# Designing a minibinder for RimM

The target is ribosome maturation factor RimM from Chromatiales, possibly a single domain of it.

Target sequence: MTDERRVVLGRVGGLYGVRGWVKLWSFTDPLENLLDYAELELNRDGRWEKVRMAEGRRQNEALVARFEGCSDRDQAARFVGAELAVERDRLPAPAEGEYYWADLVGLRVITTEGVELGVVENMMATGANDVMVVKGERERLLPFLPGRYVNEVDLAGGRIVVDWDPDF

Starting binder sequence: SREAERLVRRFLEILEEFRRGEPVGDELIELFEEIGIEPNERLKEALRRARNRRELLQLIKTILEVYEDEVSEENREIVRRMIEEIR

Co-folded model of the target and the binder:
């Protein structure tokens, strides 16, 4: 029911002005969706803390924001480079046929013939279609092509069914 | 087309060079670039590191499949033919 895994949605890039504002690198699509999260978790030097978004807006091709309690440059500087995350269950439902990478990592990958290839260790962006990095007896890089090589993504059952020759 | 035949033949020559023990990662990357496929850096490194036929062919198939829609209509035929050759 509760999925408390953290999903990184952005990173603090740099300072913006002298009144506690920062630039944000957003990993959401569209980029502005990062600003819709009133509370976030922020990782600084391996420690996660909760922060609240006080203000935020798009500025040209970037996002700028200010966290509550952060009102000058010295306070803002401590956040530079930090990752911003939310718990997985706060993400909106994906469009039909689309999947969050966080939901795919950890799934068992099984061929249509019933052969287990391994577990999705990571996802890889290519600039085109995505690749699954599957860790089993050996590493396999499989195309994530739903409807062609990926026949089923069963999140509840914890598996992905692929049409792939296990000897590849 | 004649260009397609040349490129498929070059592909097969590269696979034969690999079978003889020659490193072929850079030659494959160059060939992919001729047909409009620019693999990301991680895939390029994997091609350079491949040491056995299974690993190499799996990488080639994945690259051709994930990038097929990025190439021109003319070059899609070449991609499909390369996939056929490694089935």
């Amino acid at each position: 029911m509760t999925d408390e895994r953290r999903v990184v949605l952005g990173r603090v890039g740099g300072l913006y002005g002298v009144r506690g504002w920062v630039k944000l690198w957003s990993f959401t699509d569209p980029l502005e969706n990062l600003l819709d999260y009133a509370e976030l978790e922020l990782n600084r030097d391996g420690r996660w803390e909760k922060v609240r978004m006080a203000e935020g807006r798009r500025q040209n091709e970037a996002l700028v924001a200010r966290f509550e309690g952060c009102s000058d440059r010295d306070q803002a500087a401590r956040f530079v480079g930090a990752e911003l995350a939310v718990e997985r269950d706060r993400l909106p439902a994906p469009a039909e046929g689309e999947y969050y990478w966080a939901d795919l990592v950890g799934l068992r990958v099984i061929t249509t013939e019933g052969v287990e290839l391994g577990v999705v260790e990571n996802m890889m962006a290519t600039g085109a279609n995505d690749v699954m990095v599957v860790k089993g007896e050996r590493e396999r890089l499989l195309p994530f092509l739903p409807g062609r090589y990926v026949n089923e993504v069963d999140l509840a059952g914890g598996r992905i069914v692929v049409d792939w020759d296990p000897d590849f | 087309s004649r260009e397609a035949e040349r490129l498929v033949r070059r592909f097969l020559e590269i696979l034969e060079e690999f079978r003889r023990g020659e490193p072929v990662g850079d030659e494959l990357i160059e060939l992919f670039e001729e047909i409009g496929i620019e693999p990301n850096e991680r895939l390029k490194e994997a091609l350079r590191r491949a040491r056995n036929r299974r690993e190499l062919l799996q990488l080639i198939k994945t690259i051709l499949e994930v990038y097929e829609d990025e190439v021109s209509e003319e070059n899609r035929e070449i991609v499909r033919r390369m996939i056929e050759e490694i089935r």

All structures and binding effects here are model predictions, and experiments might show something different.

## Round 1: R42M and K61R

Binder R42, in helix 3, rests against target M124. Binder K61, in helix 4, lies across the target's aromatic cluster of Y149, W164 and F168. Per the model, R42M with K61R probably lowers affinity, so the starting design remains the current lead.

M42 still meets M124, but R61 loses Y149. The broad, charged tip of arginine may fit the cluster less well, though either replacement could be responsible.

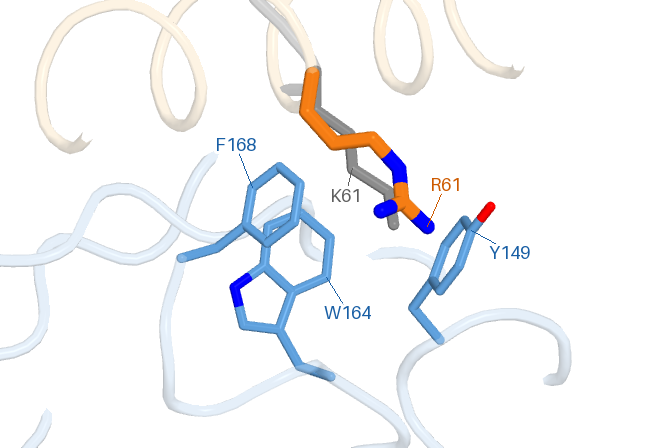
K61R beside target Y149, W164 and F168, with the old side chain gray, the new one orange and target residues blue. These views use one predicted model apiece and draw its polar contacts as dashes; the description keeps to bonds found in a majority of the models.

## Round 2: L43P and Q58M

Binder L43, in helix 3, also touches target M124. Q58, in helix 4, contacts target R140 and F168 and hydrogen-bonds to the L141 backbone. L43P with Q58M appears highly detrimental to predicted binding, and both are dropped.

No reliable bound arrangement emerges. Proline may disrupt helix 3, and methionine cannot reproduce glutamine's hydrogen bond.

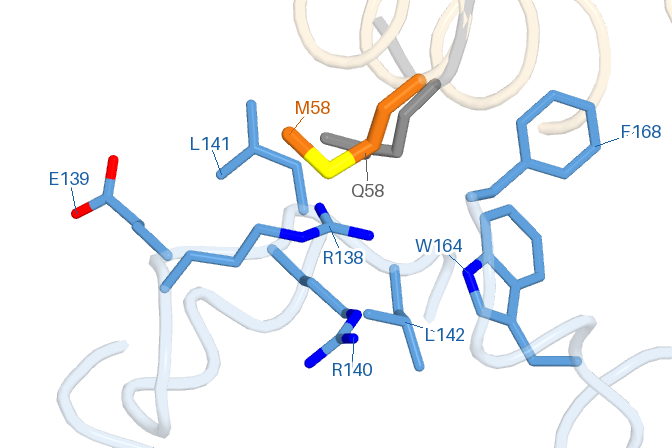
Q58M near target R140, L141, W164 and F168.

## Round 3: R54K and E70H

In helix 4, binder R54 touches target D167, F168 and the like-charged R138, while E70 touches target A128. Once R54K and E70H are made, the modelled interaction is strengthened, and this variant becomes the current lead.

K54 contacts only D167, and H70 keeps A128. Relief of repulsion from R138 is a plausible reason, but the two replacements are not tested separately.

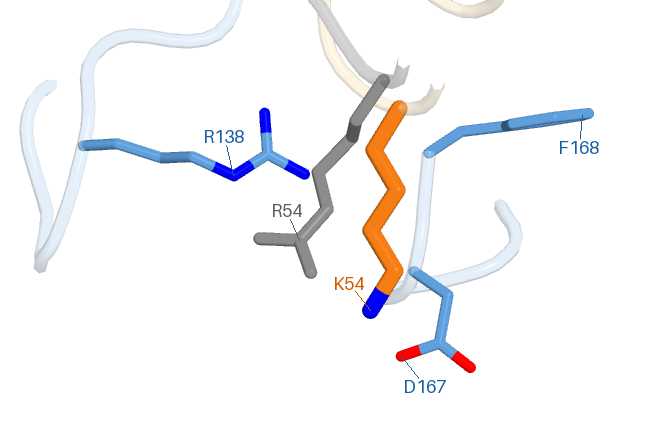
R54K with target R138, D167 and F168.

## Round 4: Q58H, L59Y and Y67L

Along helix 4, binder Q58 meets target R140, W164, F168 and the L141 backbone, and L59 leans on L141. Y67 covers target T126 and A128, hydrogen-bonding to the T126 backbone. With Q58H, L59Y and Y67L, predicted affinity falls, and the current lead stays.

H58 and Y59 preserve their predecessors' contacts, but L67 only grazes T126 and A128, and binder E65 leaves target P143. Losing the ring's coverage of that target loop may outweigh small gains nearby.

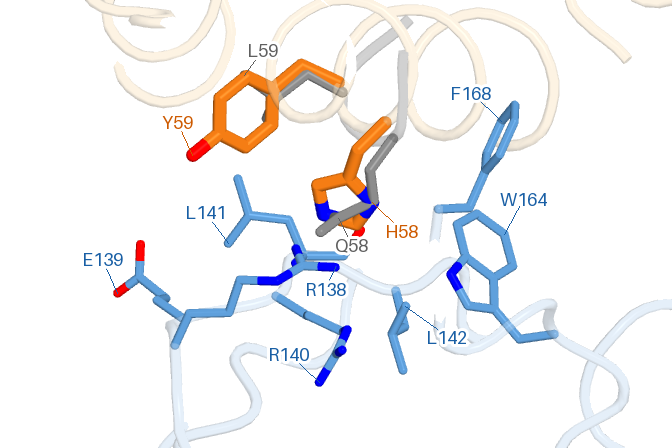
Q58H and L59Y around target R140, L141, W164 and F168.

## Round 5: R42N, V66E and I86V

Binder R42 now pairs its M124 contact with a salt bridge to target E139. V66, in helix 4, sits against target T126, N129 and P143, its backbone hydrogen-bonded to N129. I86, in helix 5, just brushes target F168. Per the model, R42N, V66E and I86V together probably lower affinity sharply, and none is kept.

The binder's placement becomes uncertain. Asparagine cannot form the salt bridge, and glutamate would put a charge in valine's snug site, so there are competing explanations.

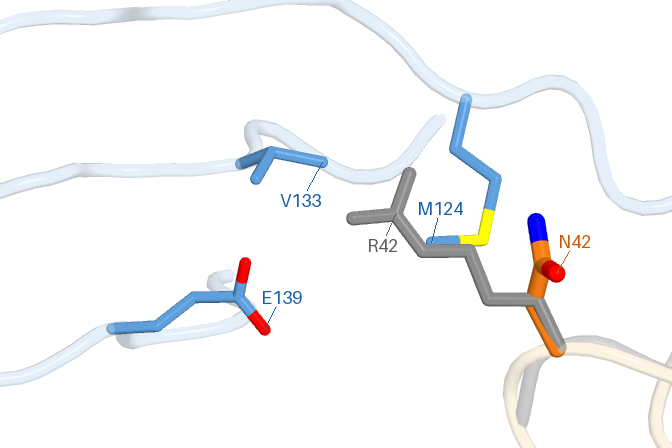
R42N, overlaid on the earlier design's pose, near target M124, V133 and E139.

## Round 6: Q58R, T62I and H70E

Binder Q58 and T62 both hydrogen-bond to the target's L141 backbone. T62, midway along helix 4, also nestles among target V131, L141 and P143, while H70 touches A128. The combination of Q58R, T62I and H70E appears strongly detrimental to predicted binding and is discarded.

E70 keeps A128. R58 bonds to the D167 backbone but approaches the positive R138. I62 makes nonpolar contacts, including L142 and W164, yet has no hydroxyl. Both bonds to L141 vanish, and binder L59, K61 and E65 lose contacts, suggesting that the helix sits less well.

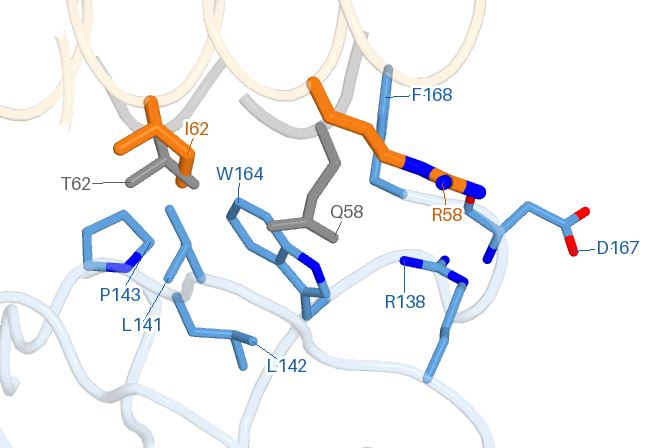
T62I and Q58R among target R138, L141, P143, W164 and F168.

## Round 7: N40H and K54Y

Binder N40, in a loop, hydrogen-bonds to the backbone of target A125, and K54 touches target D167. Once N40H and K54Y are made, the modelled interaction is severely undermined, and the current lead is unchanged.

The model finds no dependable complex. Histidine may miss the geometry of asparagine's bond, while tyrosine removes a positive charge beside an acidic residue.

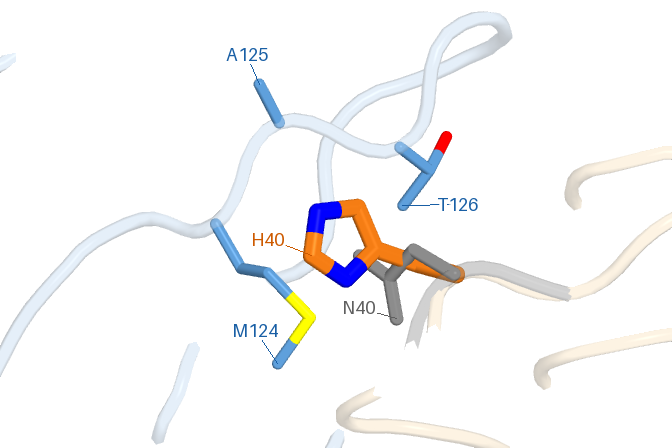
N40H, overlaid on the earlier design's pose, beside target M124, A125 and T126.

## Round 8: L57N and Y67F

Binder L57, in helix 4, touches target F168, and Y67 lies over T126 and A128 with its bond to the T126 backbone. With L57N and Y67F, predicted affinity stays about where it was, and the pair is not adopted.

N57 still reaches F168. F67 loses the hydrogen bond but covers the same residues, suggesting that the ring matters more than its hydroxyl.

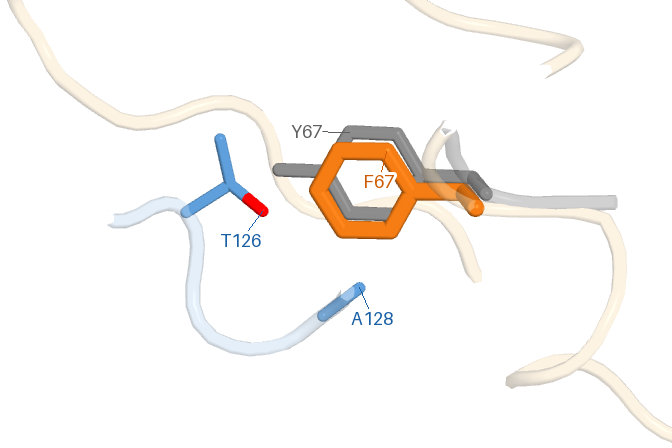
Y67F against target T126 and A128.

## Round 9: K61L, Y67F and E68Y

Binder K61 spans the aromatic cluster, Y67 meets target T126 and A128, and E68, further along helix 4, forms a salt bridge with target R148. Per the model, K61L, Y67F and E68Y together probably boost affinity, and all enter the current lead.

L61 contacts W164 and F168, F67 retains the loop contacts, and Y68 hardly reaches R148. Binder Q58 also loses its bond to L141. These losses do not explain the gain. Leucine may suit the aromatic surface better than charged lysine, but its effect is not isolated.

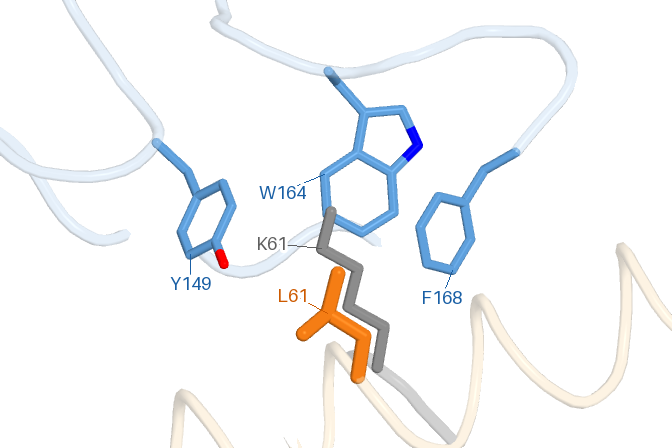
K61L facing target Y149, W164 and F168.

## Round 10: Q58G

Binder Q58 now hydrogen-bonds to target R138 and rests on W164 and F168. Q58G appears beneficial to predicted binding and is carried forward.

G58 makes little contact itself, but new salt bridges join binder K54 to target D165 and binder E55 to target R138. Removing the side chain may let this end of helix 4 settle into better charge pairing, despite glycine's usual cost to helix stability.

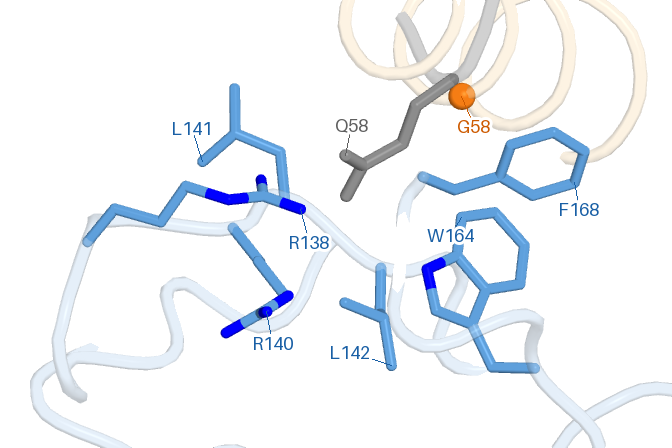
Q58G near target R138, W164 and F168.

## Round 11: R42K, L61F and E65K

Binder R42 engages target M124 and E139, and L61 now touches the whole aromatic cluster. E65, in helix 4, forms a salt bridge with target R148 and a hydrogen bond with Y149. Once R42K, L61F and E65K are made, the modelled interaction is greatly undermined, so the current lead stands.

F61 keeps the aromatic contacts and K65 still bonds to Y149, but the salt bridges from positions 42 and 65 disappear. Their loss is the likeliest cause, even though binder D69 takes over pairing with R148.

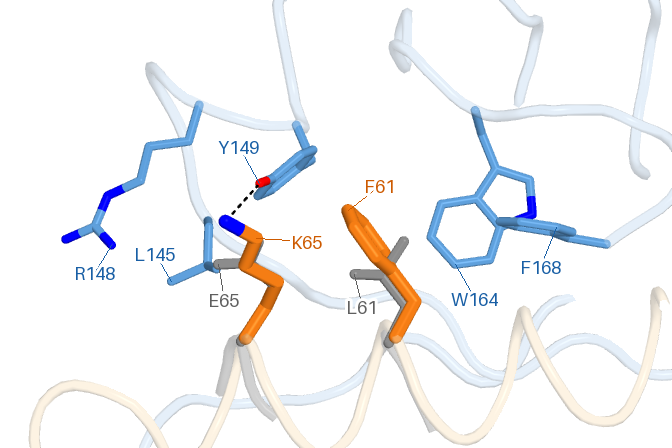
E65K and L61F beside target R148, Y149, W164 and F168.

## Round 12: G58Q and F67H

Binder G58 lies lightly against target W164 and F168, while F67 covers T126 and A128. With G58Q and F67H, predicted affinity falls, and neither is retained.

Q58 bonds to R138 and the D165 backbone, but the salt bridges of binder K54 and E55 are lost, mirroring round 10. H67 also gives up T126, which may add to the cost.

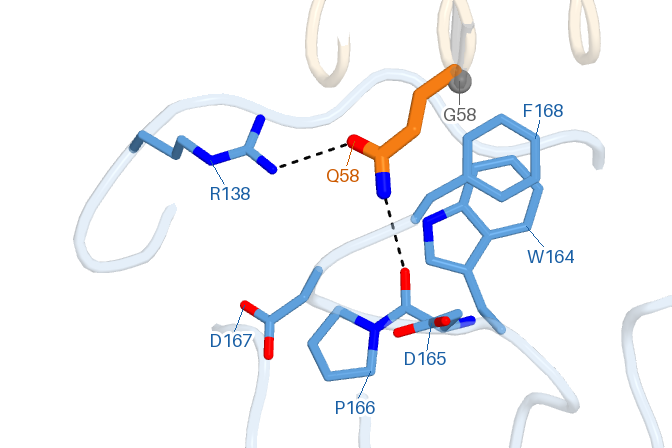
G58Q with target R138, W164, D165 and F168.

## Round 13: L43A, E55K and L61Y

Binder L43 touches target M124, E55 in helix 4 pairs with R138, and L61 sits on the aromatic cluster. Per the model, L43A, E55K and L61Y probably reduce affinity greatly, and the variant is set aside.

No trustworthy pose results. Alanine offers less nonpolar surface, lysine could repel R138, and tyrosine might crowd the cluster.

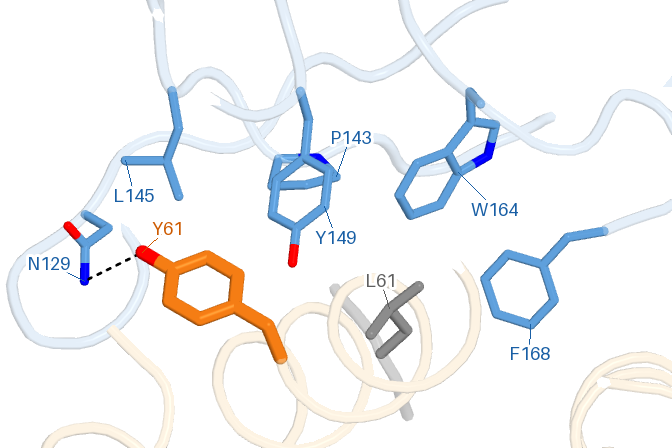
L61Y near target Y149, W164 and F168.

## Round 14: N40A and L43E

Binder N40 bonds to the target's A125 backbone, while L43 contacts neighbouring M124. N40A with L43E appears very detrimental to predicted binding, leaving the current lead in place.

The complex is no longer modelled with confidence. Alanine removes the hydrogen-bonding side chain and glutamate puts a charge against methionine, so both could loosen this patch.

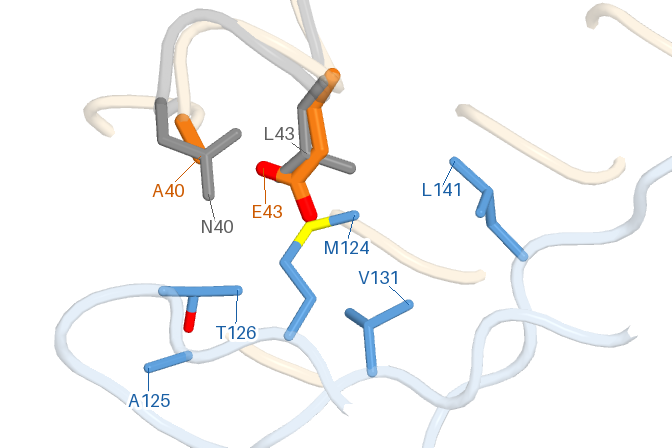
L43E and N40A, overlaid on the earlier design's pose, near target M124, A125 and T126.

## Round 15: N40D, R42E and E65L

Binder N40 bonds to target A125, R42 pairs with E139, and E65 engages R148 and Y149. Once N40D, R42E and E65L are made, the modelled interaction is heavily undermined, and all are rejected.

The binder has no well-defined position. Aspartate lacks asparagine's hydrogen-bond donor, E42 could repel E139, and leucine cannot replace the polar bonds of E65.

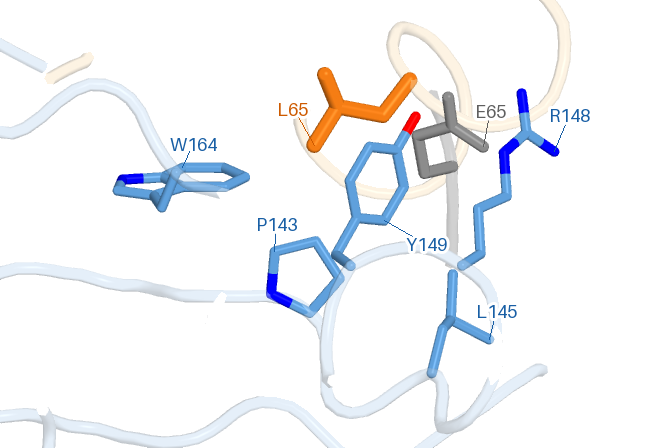
E65L beside target P143, R148 and Y149.

## Round 16: L59W and L61V

Binder L59 touches target L141, and L61 reaches Y149, W164 and F168. With L59W and L61V, predicted affinity drops, so both leucines stay.

W59 keeps L141, but the shorter V61 misses Y149, and the salt bridge between binder E55 and target R138 breaks. Valine may underfill its site, or bulky tryptophan may shift the helix.

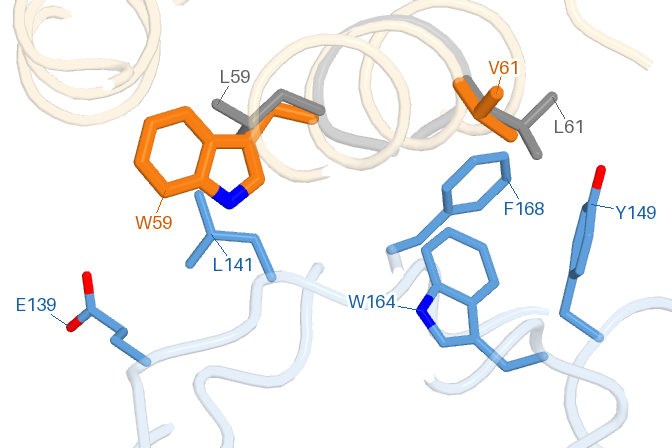
L61V and L59W with target L141, Y149, W164 and F168.

## Round 17: R42Y and K54R

Binder R42 contacts target M124 and E139, while K54 pairs with D165 and touches D167 and F168. Per the model, R42Y with K54R probably leaves affinity about the same, and the current lead is kept.

Y42 retains M124, hydrogen-bonds to E139 and adds L141, perhaps compensating for the lost salt bridge. R54 reproduces lysine's contacts without the R138 repulsion of the starting design, so either positive residue seems acceptable in this setting.

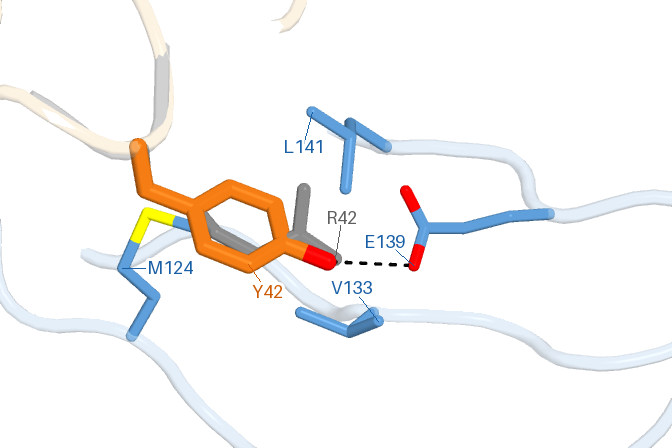
R42Y among target M124, V133, E139 and L141.

## Round 18: V66L

Binder V66 fits against target N129, V131 and P143, with its backbone hydrogen-bonded to N129. V66L appears detrimental to predicted binding, and valine remains.

L66 touches the same residues but loses the backbone-to-backbone bond with N129. Binder T62 also loses packing against V131, L141 and L142, suggesting that the larger side chain props the helix away from the target.

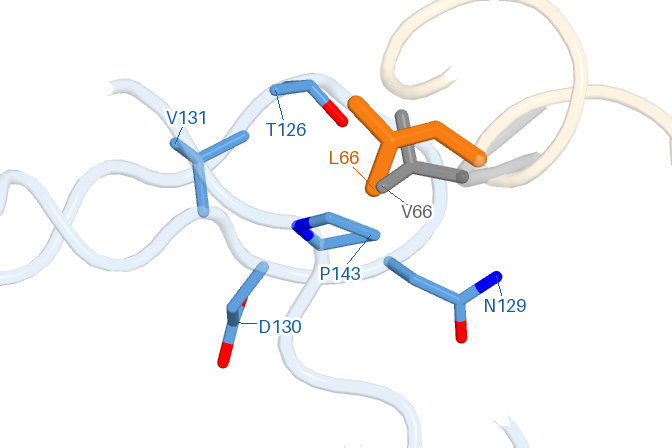
V66L against target N129, V131 and P143.

## The resulting design

The best design is the current lead from round 10, carrying R54K, Q58G, K61L, Y67F, E68Y and E70H. It is predicted to bind far better than the starting design, with a confidently modelled interface.

Final binder sequence: SREAERLVRRFLEILEEFRRGEPVGDELIELFEEIGIEPNERLKEALRRARNRKELLGLILTILEVFYDHVSEENREIVRRMIEEIR

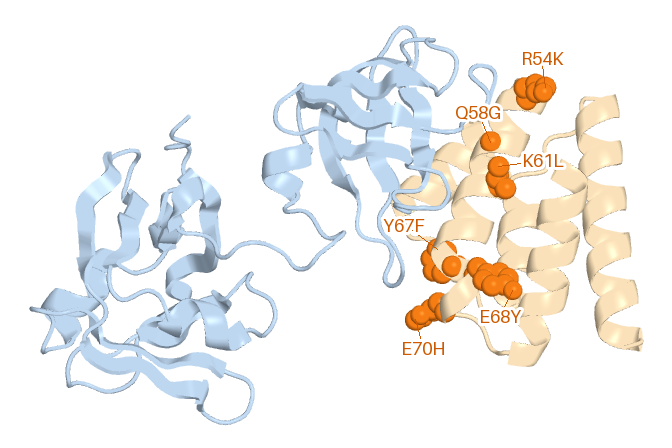
The whole final complex, with the target pale blue, the binder pale orange and side chains that differ from the start as orange spheres.

## What RimM wants from a binder

The predictions favor a closely seated helix 4. Single replacements support glycine over glutamine at binder position 58 and valine over leucine at 66. Grouped replacements point, less certainly, to T62 for bonding to the target's L141 backbone, leucines at 59 and 61 for L141 and the aromatic cluster, and phenylalanine or tyrosine at 67 over T126 and A128.

Around this core, the model favors complementary charges: binder lysine or arginine at 54 for target D165, E55 for R138, and E65 for R148 and Y149. At the target's M124 and A125 patch, it favors binder N40 as a hydrogen-bonding partner, nonpolar L43, and arginine or tyrosine at 42 to reach both M124 and E139.

The changes to avoid, on these predictions, are reversing those charges, placing acidic residues at 43 or 66, putting proline in helix 3, and adding bulk where helix 4 lies closest to the target.